Scientist: The target is ribonuclease H from Nitratidesulfovibrio vulgaris, an enzyme that cuts the RNA strand of RNA-DNA hybrids. A 76-residue minibinder faces a site made of its helices, strands and loops.

Target sequence: MTMKNVQAFTDGSCLGNPGPGGWAAVLRCNGSERELSGGFALTTNNRMEILAVIEALALLKEPCGVDLYTDSQYVRNAVEKKWLAGWRRNGWKTSDKKPVKNRDLWERLQPLLDLHQVRFHWVRGHSGHPENERCDVLARTQASSRGLPPDTGYRE

Starting binder: SSEFWPPTRPQLKRVIKKLMSEYLELRGDLSKEEAKEFRDRIRDLRRIHRAKFGFNEEEAALFGEYSRILDDDDRQ

Predicted structure:
């Protein structure tokens, strides 16, 4: 079976934290490109980083191999250091027995990670990948927009 | 993974601010070692920024505030 290979570049941004936020993704496959973005009136940077990954993977109509580029240490660690697997096993509690933040988004992400073969690539800041810099601009533009919808999963 | 270095002054400032925001949201949820990793990373980037660009008045105030928070958290 030959699986399609996709490059996914993601970024999240937030003005204040919490505050207005935006997310963006650029996907490339066989010379084709797709671009997505959105924003919310009150959210966090970490929520926008997770959501960018969710939306990028959710766009894919079939199982893919995905090289995913993010500058989010939180997202990368949750997956690669098995934080997410641990949370699912322990009933979504931190080591201090507090509820894990952003559970709603993590629960949306897990099926997508199960479906696709995702390799995470941590980008130190925005340097070197034009697509991640493009995502940064798109995300910040969304965060600066007027009339943004609420992030209904965000609780202070 | 491939490291694309060096960033411009505004890019590095944004990276430092973004990483600090991630840390502030997470610090109550991280293990001691995980939290230290975040703090050390922020300090390293601040050190690089100072070495490469120095600090203007705004940056000195901002990164000074960050240092107070990180140092307080180290004592916990």
């Amino acid at each position: 079976m030959t699986m399609k290979n996709v490059q996914a570049f993601t970024d999240g941004s937030c003005l204040g934290n919490p505050g207005p936020g935006g997310w963006a993704a650029v996907l490339r496959c066989n010379g084709s490109e797709r671009e997505l973005s959105g924003g919310f009136a009150l959210t966090t940077n970490n929520r926008m980083e997770i959501l960018a990954v969710i939306e990028a993977l959710a766009l894919l109509k079939e199982p893919c191999g995905v090289d995913l580029y993010t500058d989010s240490q939180y997202v990368r660690n949750a997956v690669e250091k098995k934080w997410l697997a641990g949370w699912r096993r322990n009933g979504w509690k931190t080591s201090d027995k507090k509820p894990v933040k952003n559970r709603d988004l993590w629960e949306r992400l897990q099926p997508l990670l199960d479906l696709h073969q995702v390799r995470f690539h941590w980008v130190r800041g925005h340097s070197g990948h034009p697509e991640n810099e493009r995502c940064d601009v798109l995300a910040r533009t969304q965060a600066s927009s007027r009339g943004l919808p609420p992030d209904t999963g965000y609780r202070e | 993974s491939s490291e694309f270095w060096p960033p411009t002054r505004p890019q590095l400032k944004r990276v430092i601010k973004k990483l600090m925001s991630e840390y502030l949201e997470l610090r109550g949820d991280l293990s001691k070692e995980e939290a230290k990793e975040f703090r050390d990373r922020i300090r390293d980037l601040r050190r690089i920024h100072r070495a490469k660009f120095g600090f203007n008045e705004e940056e000195a105030a901002l990164f000074g505030e960050y240092s107070r928070i990180l140092d307080d958290d180290d004592r916990q």

Colleague: Binder helix 1 meets the target's acidic D11, E49 and D71, polar T44 and N46, and aromatic Y74. Helix 2 faces target K81, W83 and R124. All structures and binding effects here come from computation rather than measurement. Each round is built on and compared with the reference, the best design so far.

Scientist: How would you classify the effect of L26Y on binding?

Colleague: Predicted binding decreases. Binder L26, in helix 1, rests against target Y74, and with tyrosine there is no reliable model of the complex. The larger ring may not fit.

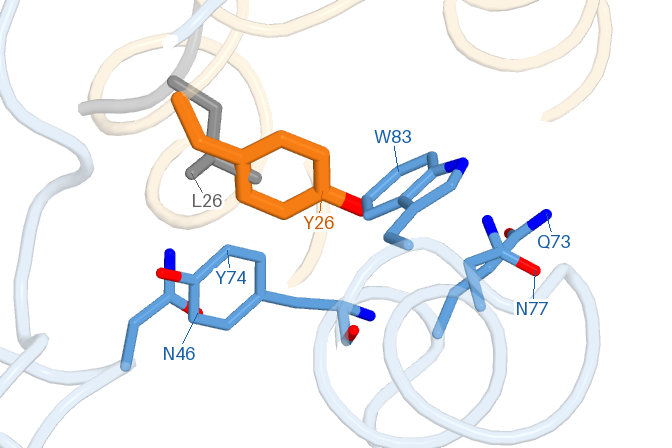
L26Y near target Y74 and W83, with the old side chain gray, the new one orange and target residues blue. The close-ups each come from a single predicted structure, whose polar contacts are dashed; the description keeps to bonds found in a majority of the models.

Scientist: Does V15Y/R41E reduce affinity?

Colleague: No, it raises predicted affinity, and both mutations enter the reference. In helix 1, V15 touches only target G125, while tyrosine also reaches target R124 and D71, hydrogen bonding to the latter's backbone. In helix 2, R41 puts a positive charge beside target R124, where glutamate forms a salt bridge. Either could help, but this round doesn't separate them.

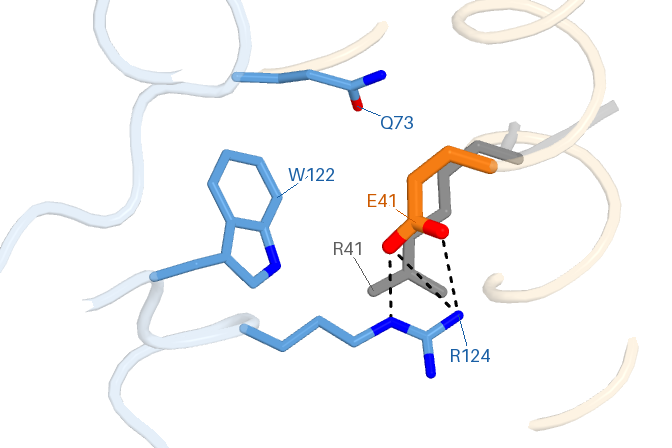
R41E beside target Q73, W122 and R124.

Scientist: Is Y15E/F38G an upgrade?

Colleague: No, a large predicted downgrade, with no convincing bound arrangement. It removes the ring lying against target D71, R124 and G125, and the helix 2 ring against target Q73. Glutamate may repel D71, and glycine may loosen the helix, but neither can be singled out.

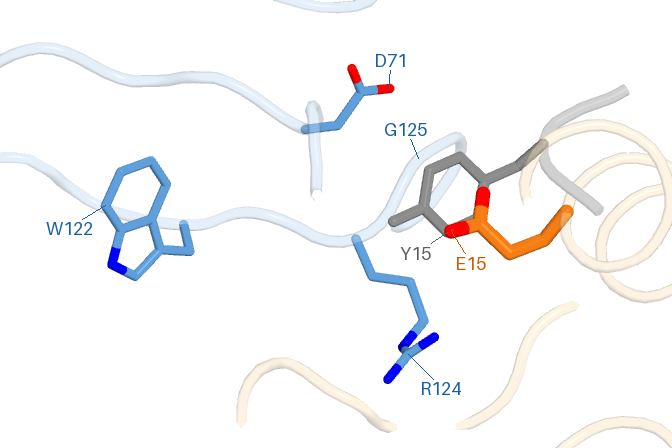
Y15E beside target D71, R124 and G125.

Scientist: Assess whether L26T/E34I damages binding.

Colleague: It doesn't; modelled binding is about stable, and the reference stays. Threonine still touches target Y74. In helix 2, isoleucine gives up E34's hydrogen bond to target W83 but lies against target N77, K81 and W83. Gains and losses may cancel.

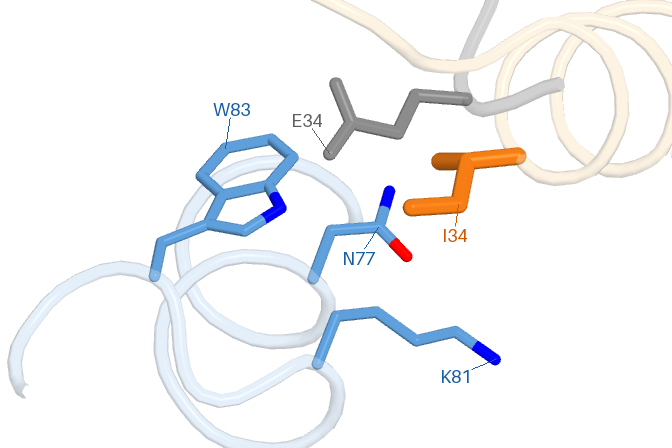
E34I beside target N77, K81 and W83.

Scientist: Is binding increased, decreased or unchanged by D29H?

Colleague: Essentially unchanged in the prediction, so D29 stays. This helix 1 aspartate touches target T94 and pairs with the charge of target K101. Histidine instead leans on K101 and hydrogen bonds to the backbone of target P99, apparently an even trade.

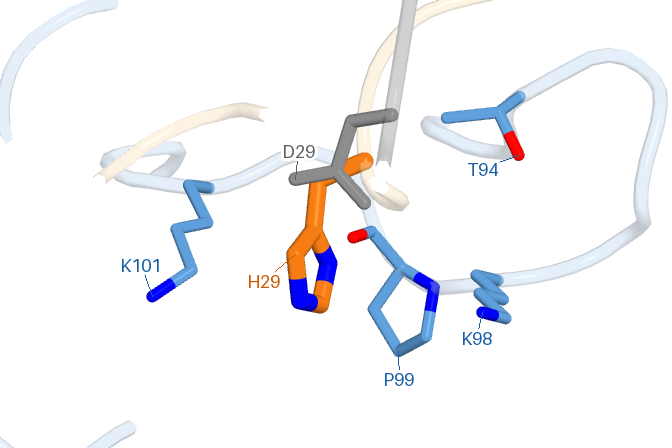
D29H among target T94, P99 and K101.

Scientist: Does Y15V reduce affinity?

Colleague: Yes, it reduces predicted affinity. Valine keeps the contact with target G125 but loses those with D71 and R124. Since binder E41 remains, this isolates the tyrosine's benefit, probably from its reach and hydrogen bond.

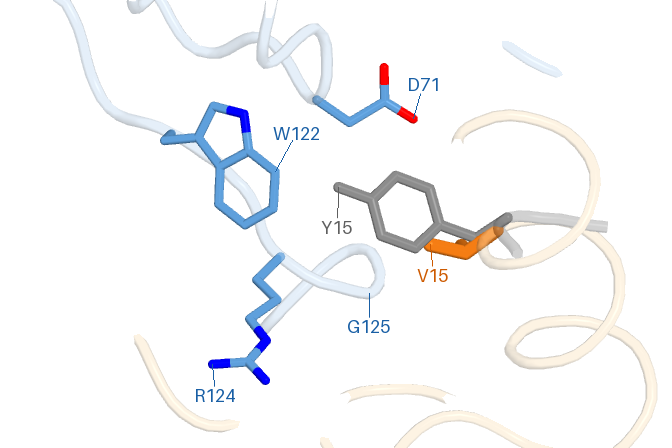
Y15V near target D71, R124 and G125.

Scientist: Is S21V an upgrade?

Colleague: No, probably a downgrade in the predictions. Both side chains touch target N17 from helix 1, so the local contact doesn't explain it. Elsewhere, binder D29 loses its salt bridge to target K101, which might contribute.

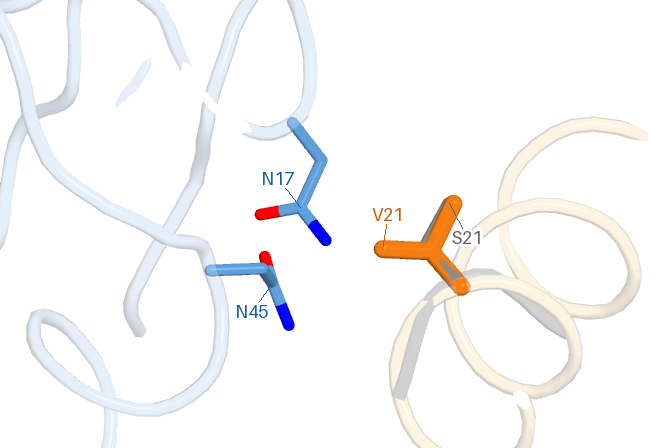
S21V beside target N17 and N45.

Scientist: Assess whether E34D/E41L damages binding.

Colleague: It doesn't; computed binding holds roughly steady, and neither mutation is kept. Aspartate retains the hydrogen bond to target W83 and adds a salt bridge to target K81. Leucine touches target Q73 but forfeits the bridge to target R124. One may offset the other.

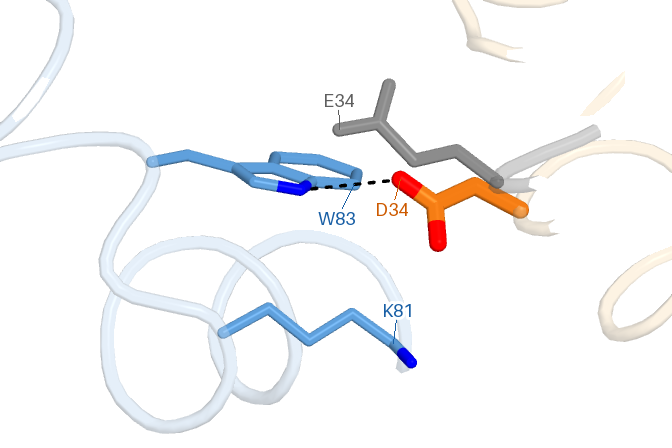
E34D beside target K81 and W83.

Scientist: How would you classify E25H?

Colleague: Predicted binding decreases sharply. From helix 1, E25 hydrogen bonds to target T44 and N46, and through its backbone to target K101. With histidine, the binder can't be placed with confidence. A neutral ring seems a poor substitute for a flexible carboxylate in this polar patch.

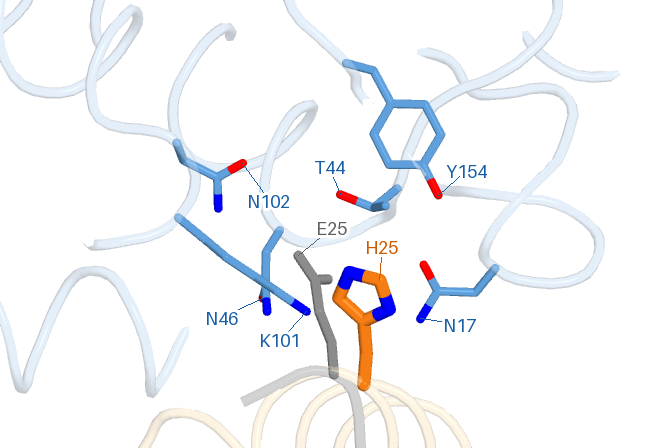
E25H near target T44, N46 and K101.

Scientist: Does E41L alone reduce affinity?

Colleague: Yes, expected affinity falls. Leucine sits against target Q73 and W122, which apparently can't make up for the lost salt bridge to target R124. That suggests E34D compensates in the earlier pair.

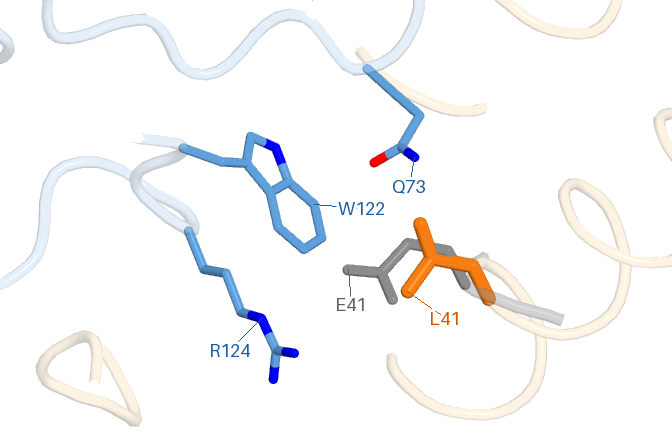
E41L among target Q73, W122 and R124.

Scientist: Is E34D alone an upgrade?

Colleague: Yes, a slight predicted upgrade, and it joins the reference. The contact and hydrogen bond with target W83 survive, and a salt bridge to target K81 appears. The shorter side chain seems to position the same charge better.

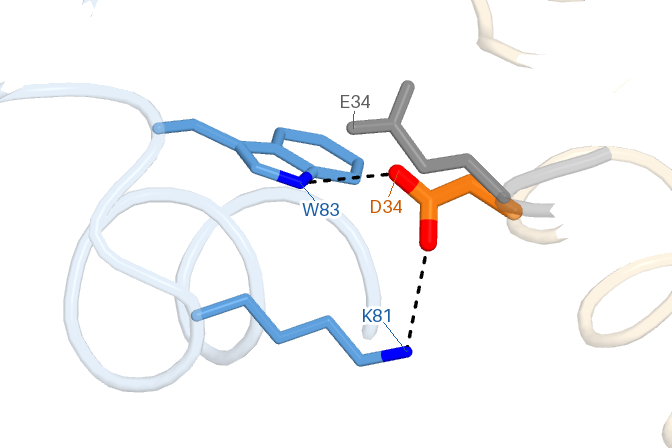
E34D with target K81 and W83.

Scientist: Assess whether L26A damages binding.

Colleague: It doesn't; predicted binding improves greatly, making this the new reference. Alanine still touches target Y74, while nearby binder E22 gains hydrogen bonds with target N46 and S72. A small side chain may let helix 1 settle closer. That would fit tyrosine faring worse and the mid-sized threonine changing little, although threonine comes paired with another mutation.

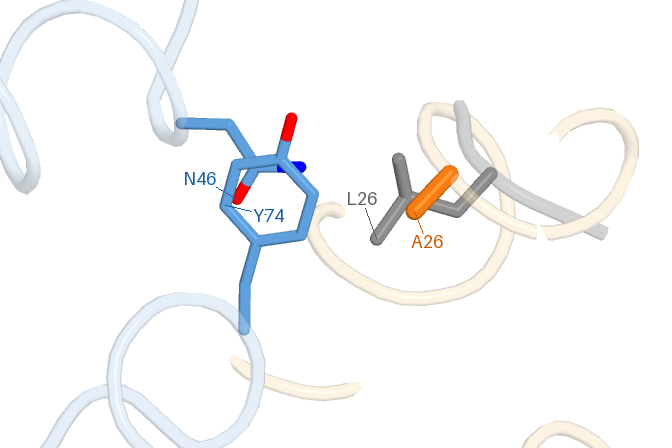
L26A beside target N46 and Y74.

Scientist: How would you classify P7L?

Colleague: Modelled binding is about unchanged, so proline stays. In the binder's opening loop, P7 touches target H126, whereas leucine touches target G125. This loop's contacts shift in many rounds, which suggests it has no strongly preferred fit.

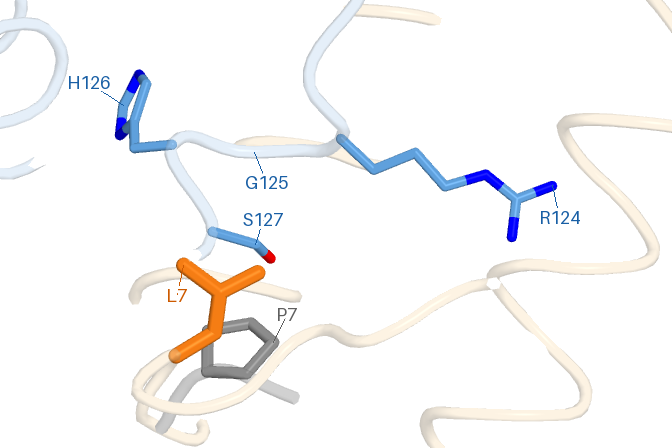
P7L along target R124, G125, H126 and S127.

Scientist: Does E41L/L45A reduce affinity?

Colleague: Yes, it reduces predicted affinity. Both helix 2 positions let go of target R124: L41 keeps contact with target Q73 but cannot form the salt bridge, and A45 has no lasting target contact. Binder Y15 also loses its hold on target D71. E41L is unfavorable alone, so the cost of L45A is uncertain.

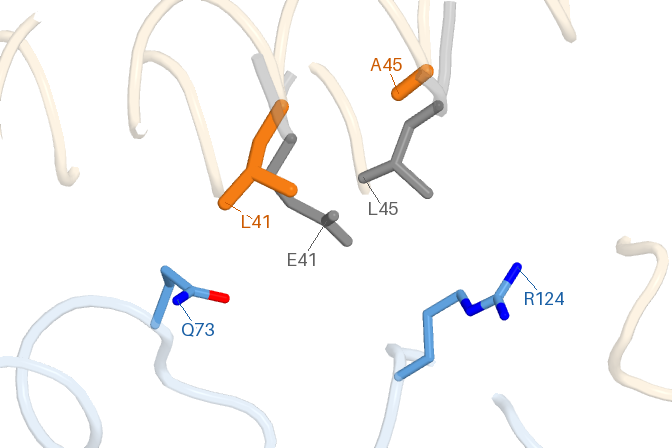
E41L/L45A near target Q73 and R124.

Scientist: Which design comes out best overall?

Colleague: The one carrying V15Y/L26A/E34D/R41E. Its interface is confidently modelled, and it is predicted to bind far better than the start.

Final binder: SSEFWPPTRPQLKRYIKKLMSEYLEARGDLSKEDAKEFRDEIRDLRRIHRAKFGFNEEEAALFGEYSRILDDDDRQ

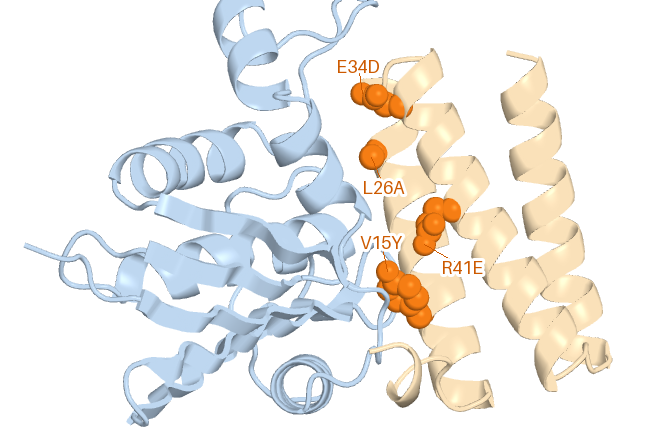
The whole final complex, with the target pale blue, the binder pale orange and side chains that differ from the start as orange spheres.

Scientist: What does this target want from a binder?

Colleague: On helix 1, the predictions favor tyrosine at 15 to reach target D71 and R124, glutamate at 25 for target T44 and N46, and a small alanine at 26 against target Y74. Binder K18 pairs with the target's acidic cluster, and binder E22 hydrogen bonds around target S72, though neither is varied here.

On helix 2, they favor acids facing the target's positive charges: glutamate at 41 for R124 and, by a small margin, aspartate at 34 for K81. They argue against a bulky ring at 26, histidine at 25, valine at 15 and probably at 21, and leucine at 41. Glutamate at 15, glycine at 38 and alanine at 45 are also suspect, though each appears only within an unfavorable pair.